Engineer: An exposed phenylalanine marks the binding site on our target, a carrier domain-containing protein from Actinomycetes. The binder is a 65-residue minibinder.

The target sequence is: MTQTLDIERELCGHAAVGEAAVTVDGDRVVAFVVPAGGGLSLRELRAELGTEPDEFVVLTALPLAEDGQPDWAELSRSRKDLTRRRMPYTAPRTDTERYLAALWEDLIGVEDIGADDDFFTLGGHSLLAVRIRMRLQRDHGVTVAPEALFENSVLSEQAAVVDRTREA

The starting binder is: SSYEEQFNRGLKELKTEAEKKPLEAQRYYKKVNKKIQKILNSGEDPKDFQEEILELFAELEKKLQ

How do they meet?

Analyst: That phenylalanine is the target's F150, and binder helices 1 and 3 gather around it. They also cover the target's S126, L127 and V130, reach the loop carrying H125, and pair glutamates with R131. Any residue numbered above 65 belongs to the target. Structures and outcomes alike are computed, so a prediction rather than an assay settles each comparison. Each round is judged against the parent, the best design so far.

Engineer: What does R to H at position 9 do?

Analyst: In helix 1, R9 hydrogen-bonds to the backbone of the target's G123 and rests against H125. The variant is predicted to bind more weakly. It has no reliable placement, but histidine is probably too short to reach the loop backbone as arginine does.

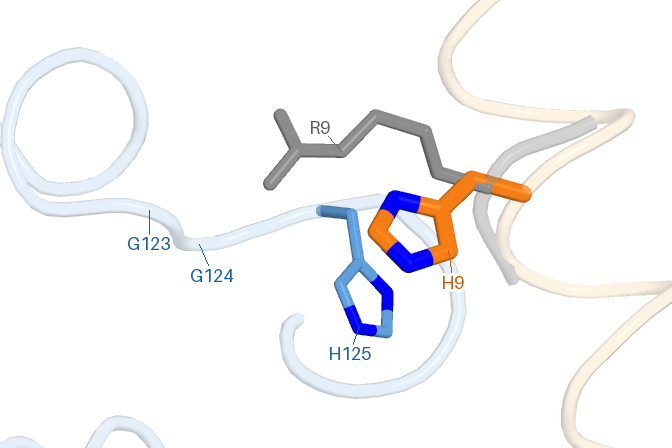
R to H at position 9, with the old side chain gray, the new one orange, and target residues G123, G124 and H125 blue. Throughout, dashed lines are the polar contacts of just the one model drawn; the text follows the consensus of the predictions, so the two can differ.

Engineer: And E to Y at position 17?

Analyst: E17 forms a salt bridge with the target's R131. The prediction is essentially unchanged, so the parent stays. Tyrosine hydrogen-bonds to R131, which may substitute for the charge pair. Elsewhere, the binder's Q50 loses touch with F150, and its F57 with L127.

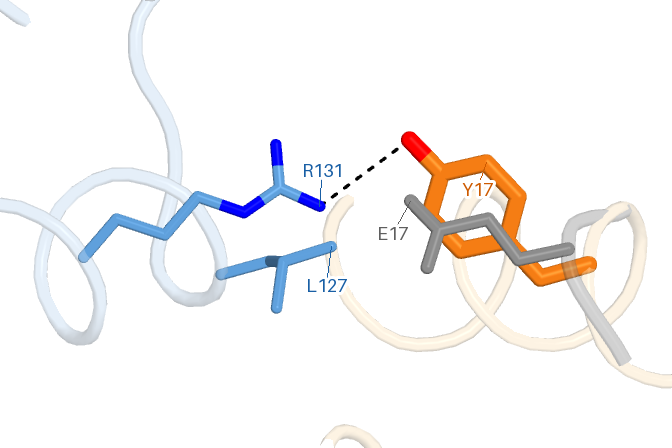
E to Y at position 17, beside target residues L127 and R131.

Engineer: What about E to F at position 17?

Analyst: This replaces the same salt bridge to R131, and it comes out behind in the prediction, with no dependable pose. Phenylalanine lacks tyrosine's hydroxyl, which suggests that R131 wants a polar partner here, charged or not.

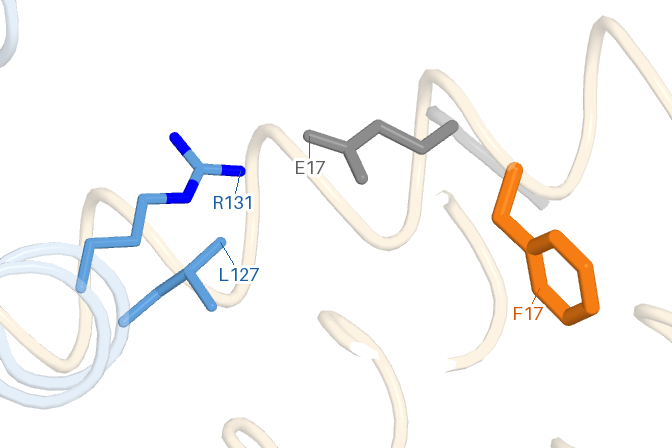
E to F at position 17, overlaid on the parent's pose near target residues L127 and R131.

Engineer: How does S to W at position 2 fare?

Analyst: S2, at the start of helix 1, makes no consistent contact with the target. The modelled interface improves, and this variant becomes the parent. Tryptophan lies against the target's F120 and F150, probably covering aromatic surface that serine cannot reach. The contact between the binder's F57 and L127 drops away.

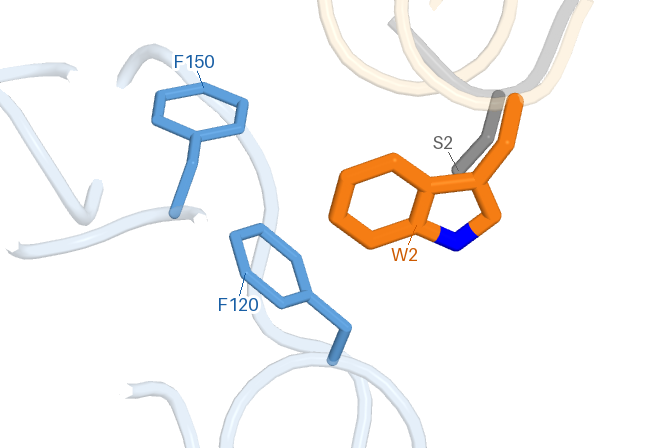
S to W at position 2, with target residues F120 and F150.

Engineer: What happens with F to I at position 7?

Analyst: F7 sits against the target's S126 and F150. Predicted binding is weaker. Isoleucine only grazes S126 and no longer meets F150, so the shorter, branched side chain seems unable to span the space the ring fills.

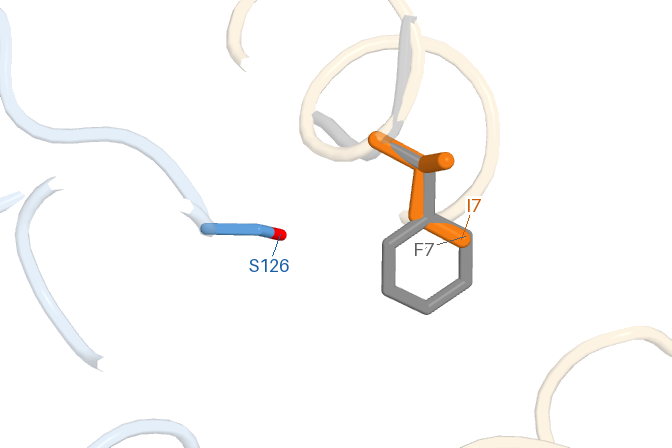
F to I at position 7, with the parent overlaid on the new pose by target residue S126.

Engineer: And F to W at position 57?

Analyst: F57, in helix 3, touches the target's S126 and V130. The modelled interface deteriorates sharply, and no trustworthy pose emerges. The larger double ring may be too bulky to fit against this target helix.

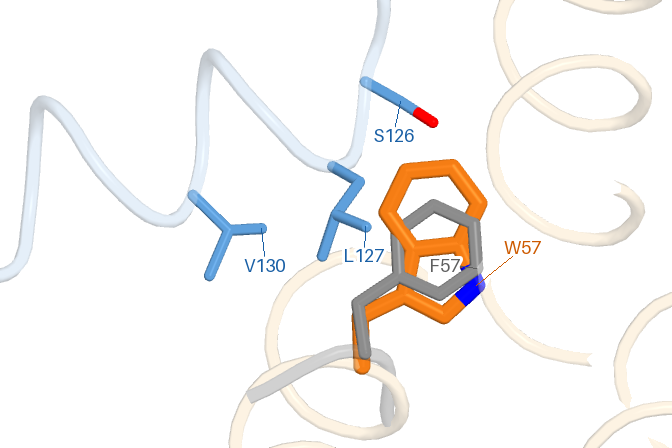
F to W at position 57, overlaid on the parent's pose with target residues S126, L127 and V130.

Engineer: What does E to K at position 61 do?

Analyst: E61 makes a salt bridge to the target's R131. This variant is predicted to bind much more weakly. Its placement is uncertain, but reversing the charge plausibly turns attraction to the arginine into repulsion.

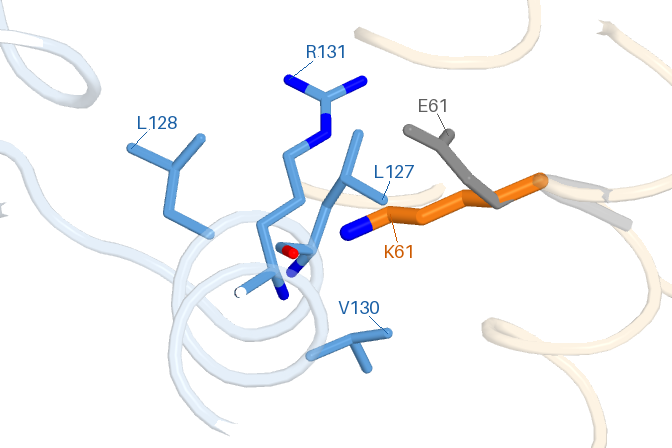
E to K at position 61, overlaid on the parent's pose near target residues L127, V130 and R131.

Engineer: How about E to I at position 13?

Analyst: E13 hydrogen-bonds to the target's H125, lies against it and L127, and forms a salt bridge with R131. The mutation comes out behind in the prediction, without a settled pose. Isoleucine can make neither polar interaction, which is the likely cost.

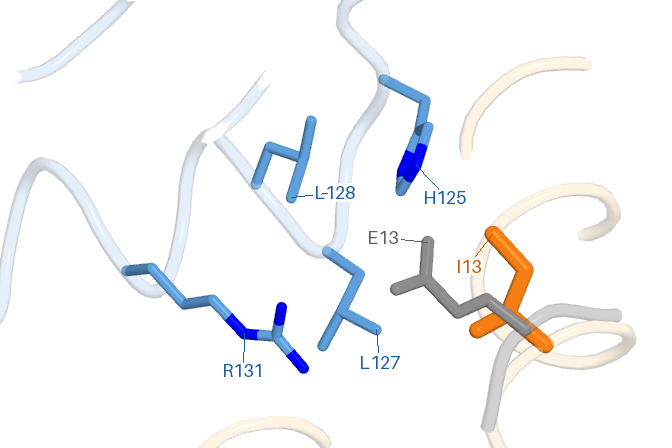
E to I at position 13, among target residues H125, L127, L128 and R131.

Engineer: And E to D at position 13?

Analyst: The same contacts with H125, L127 and R131 are at stake. The prediction comes out level, and the parent keeps glutamate. Aspartate retains the hydrogen bond and packing with H125 but loses L127 and R131. Taken with isoleucine, that suggests the polar link to H125 matters more here than the salt bridge.

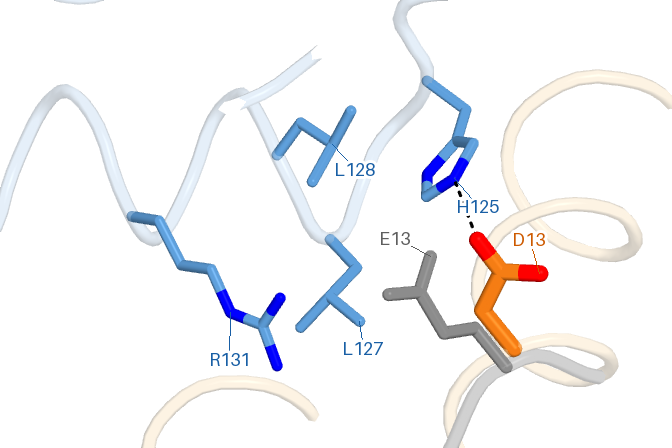
E to D at position 13, among target residues H125, L127, L128 and R131.

Engineer: What comes of L to K at position 54?

Analyst: L54 nestles among the target's S126, V130, P146 and F150. Predicted binding falls steeply, and the binder cannot be placed with confidence. Burying a charge in this largely nonpolar patch is probably expensive.

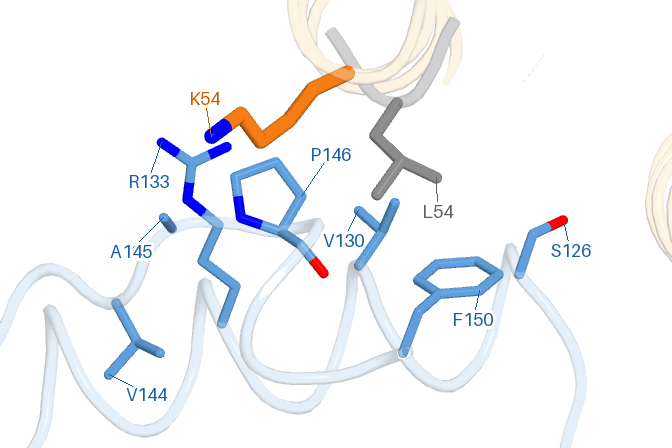
L to K at position 54, overlaid on the parent's pose with target residues including S126, V130, R133, P146 and F150.

Engineer: And L to Y at position 54?

Analyst: Leucine again starts in that patch between V130 and F150. The modelled interface holds about steady, so leucine stays. Tyrosine keeps all of leucine's partners and adds E147, while the binder's F57 regains L127 and its F7 loses F150. The patch apparently accepts a larger uncharged residue, with gains and losses offsetting each other.

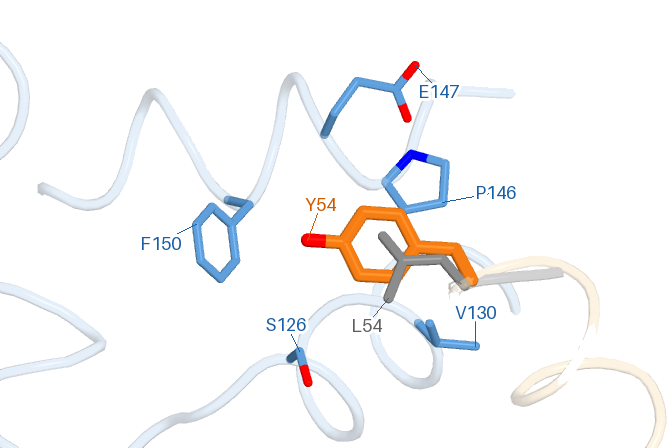
L to Y at position 54, with the parent overlaid on the new pose by target residues S126, V130, P146, E147 and F150.

Engineer: What about K to N at position 47?

Analyst: K47, in helix 3, forms a salt bridge with the target's E151. The variant trails the parent in the prediction. There is no reliable pose to inspect, though a shorter, neutral asparagine presumably gives up that attraction.

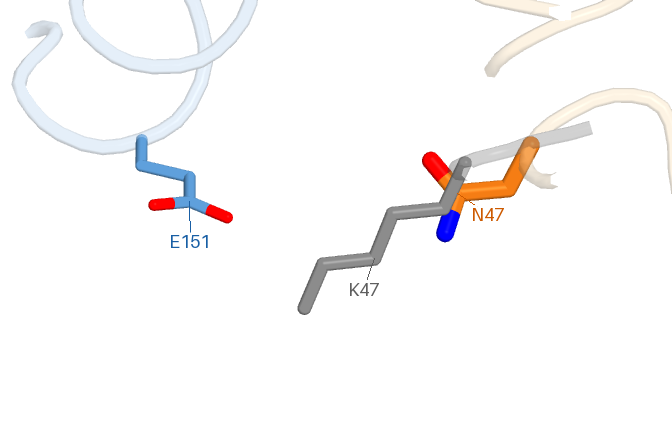
K to N at position 47, beside target residue E151.

Engineer: How does F to V at position 57 do?

Analyst: The parent's ring lies on S126 and V130. With valine, the design is predicted to bind far more weakly, and its pose is unresolved. Valine is nonpolar but may be too small to fill the space.

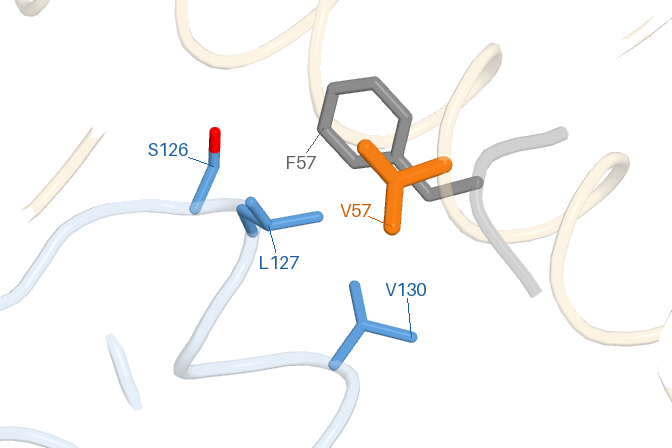
F to V at position 57, with target residues S126, L127 and V130.

Engineer: And F to N at position 57?

Analyst: This removes the same ring from S126 and V130, and the modelled interface deteriorates badly. No convincing arrangement appears. A polar amide is probably a poor match for the greasy surface around V130.

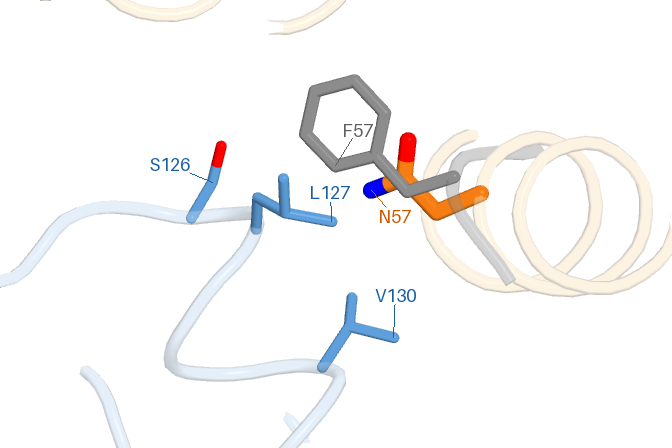
F to N at position 57, overlaid on the parent's pose with target residues S126, L127 and V130.

Engineer: What does F to R at position 7 give?

Analyst: F7 contacts S126 and F150 in the parent. Arginine comes out far behind in the prediction, with no firm placement. Considering isoleucine too, this position seems to need the ring's shape and to tolerate a charge even less than a smaller hydrocarbon.

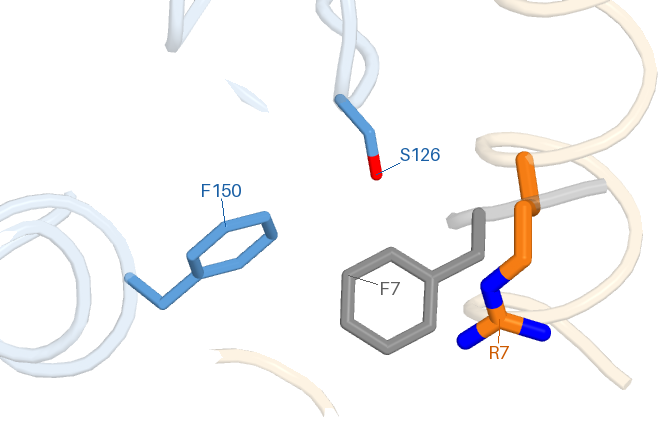
F to R at position 7, with target residues S126 and F150.

Engineer: What about E to K at position 51?

Analyst: E51, in helix 3, touches the target's P146 and sits near E147, another negative charge. The variant is predicted to bind more tightly and becomes the parent, carrying W2 with it. Lysine rests against E147. No salt bridge shows up, so relief of repulsion is the likelier explanation.

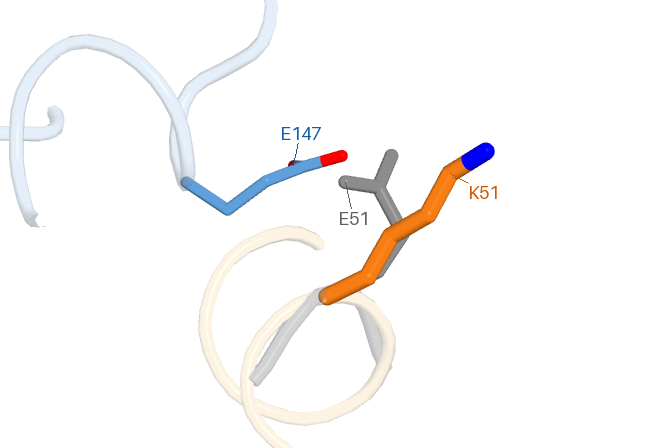
E to K at position 51, with the parent overlaid on the new pose by target residue E147.

Engineer: And Q to R at position 6?

Analyst: Q6 lies against the target's F120 and F150 and makes a backbone hydrogen bond to S126. The modelled interface deteriorates. Arginine keeps those contacts, but the binder's E13 loses its hydrogen bond to H125 and its salt bridge to R131, and its F57 leaves V130. The longer side chain may nudge the whole binder out of position.

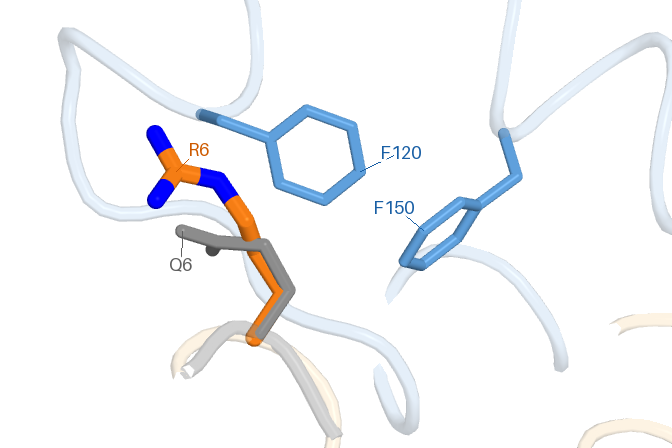
Q to R at position 6, with the parent overlaid on the new pose by target residues F120 and F150.

Engineer: How does Y to F at position 3 turn out?

Analyst: Y3 leans on the target's F150. The prediction puts the variant behind the parent. Phenylalanine touches F150 too, so the contacts do not explain the difference.

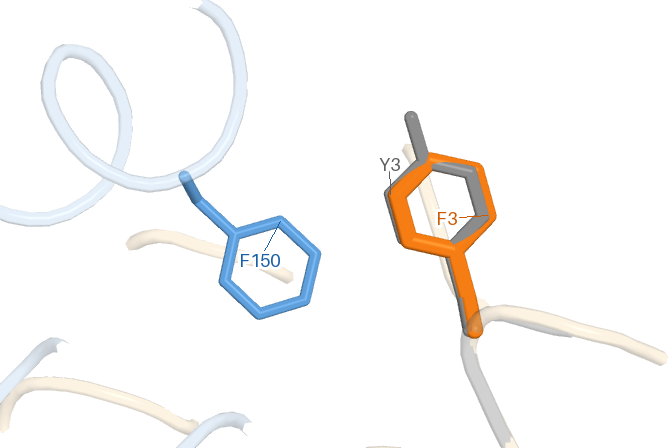
Y to F at position 3, with the parent overlaid on the new pose by target residue F150.

Engineer: What happens with F to I at position 57?

Analyst: F57 still rests on S126 and V130. This variant is predicted to bind much more tightly and becomes the parent. Isoleucine fits against L127 and V130. The binder's Y3 gains a hydrogen bond to E151, and its Q6 and F7 gain backbone hydrogen bonds with S126. Packing is lost between F7 and S126, K51 and E147, and L54 and V130. Isoleucine may offer enough nonpolar bulk, unlike valine or asparagine, while letting the helices settle better than either ring does. Those other substitutions lack K51, however, so the comparison is imperfect.

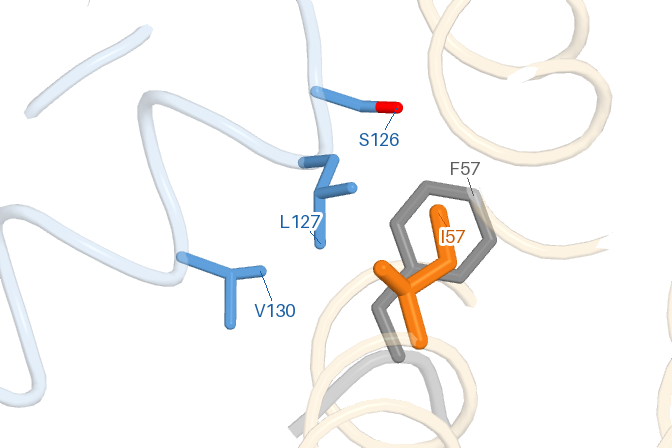
F to I at position 57, with target residues S126, L127 and V130.

Engineer: Which design is best overall?

Analyst: The one combining S to W at position 2, E to K at position 51 and F to I at position 57. It comes out far ahead of the start in the prediction, with a confidently modelled interface.

Its sequence is: SWYEEQFNRGLKELKTEAEKKPLEAQRYYKKVNKKIQKILNSGEDPKDFQKEILELIAELEKKLQ

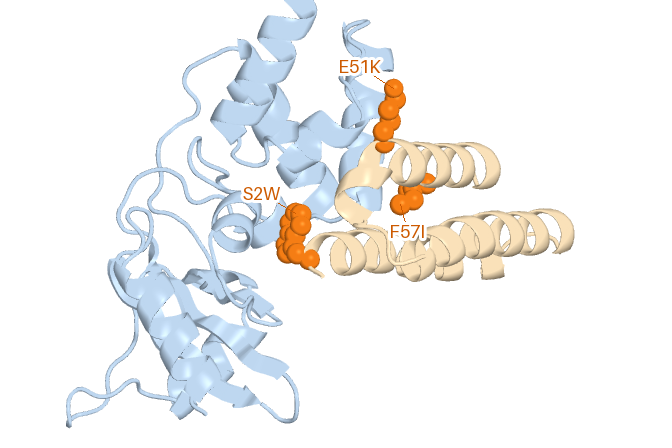
The whole final complex, with the target pale blue, the binder pale orange, and side chains that differ from the start as orange spheres.

Engineer: So what does this target want from a binder?

Analyst: On helix 1, the predictions favor aromatic side chains around the target's F150: tryptophan at position 2, tyrosine at 3 and phenylalanine at 7, with glutamine over arginine at 6. In the final model, W2 also reaches the target's F120, R43 and R46. Farther along, they favor polar partners: arginine at 9 for the loop backbone, an acid at 13 for H125, and a hydrogen-bond acceptor at 17 for R131.

On helix 3, they favor leucine or tyrosine at 54, isoleucine at 57 against L127 and V130, and glutamate at 61 facing R131. Lysine is preferred at 51 and at 47, although K47 ends up near the target's like-charged R43, without its earlier salt bridge.

They disfavor positive charge at 7, 54 or 61, an acid at 51 beside E147, and purely nonpolar residues at 13 or 17. Position 57 looks especially selective, with large predicted losses for a side chain that is too bulky, too small or polar.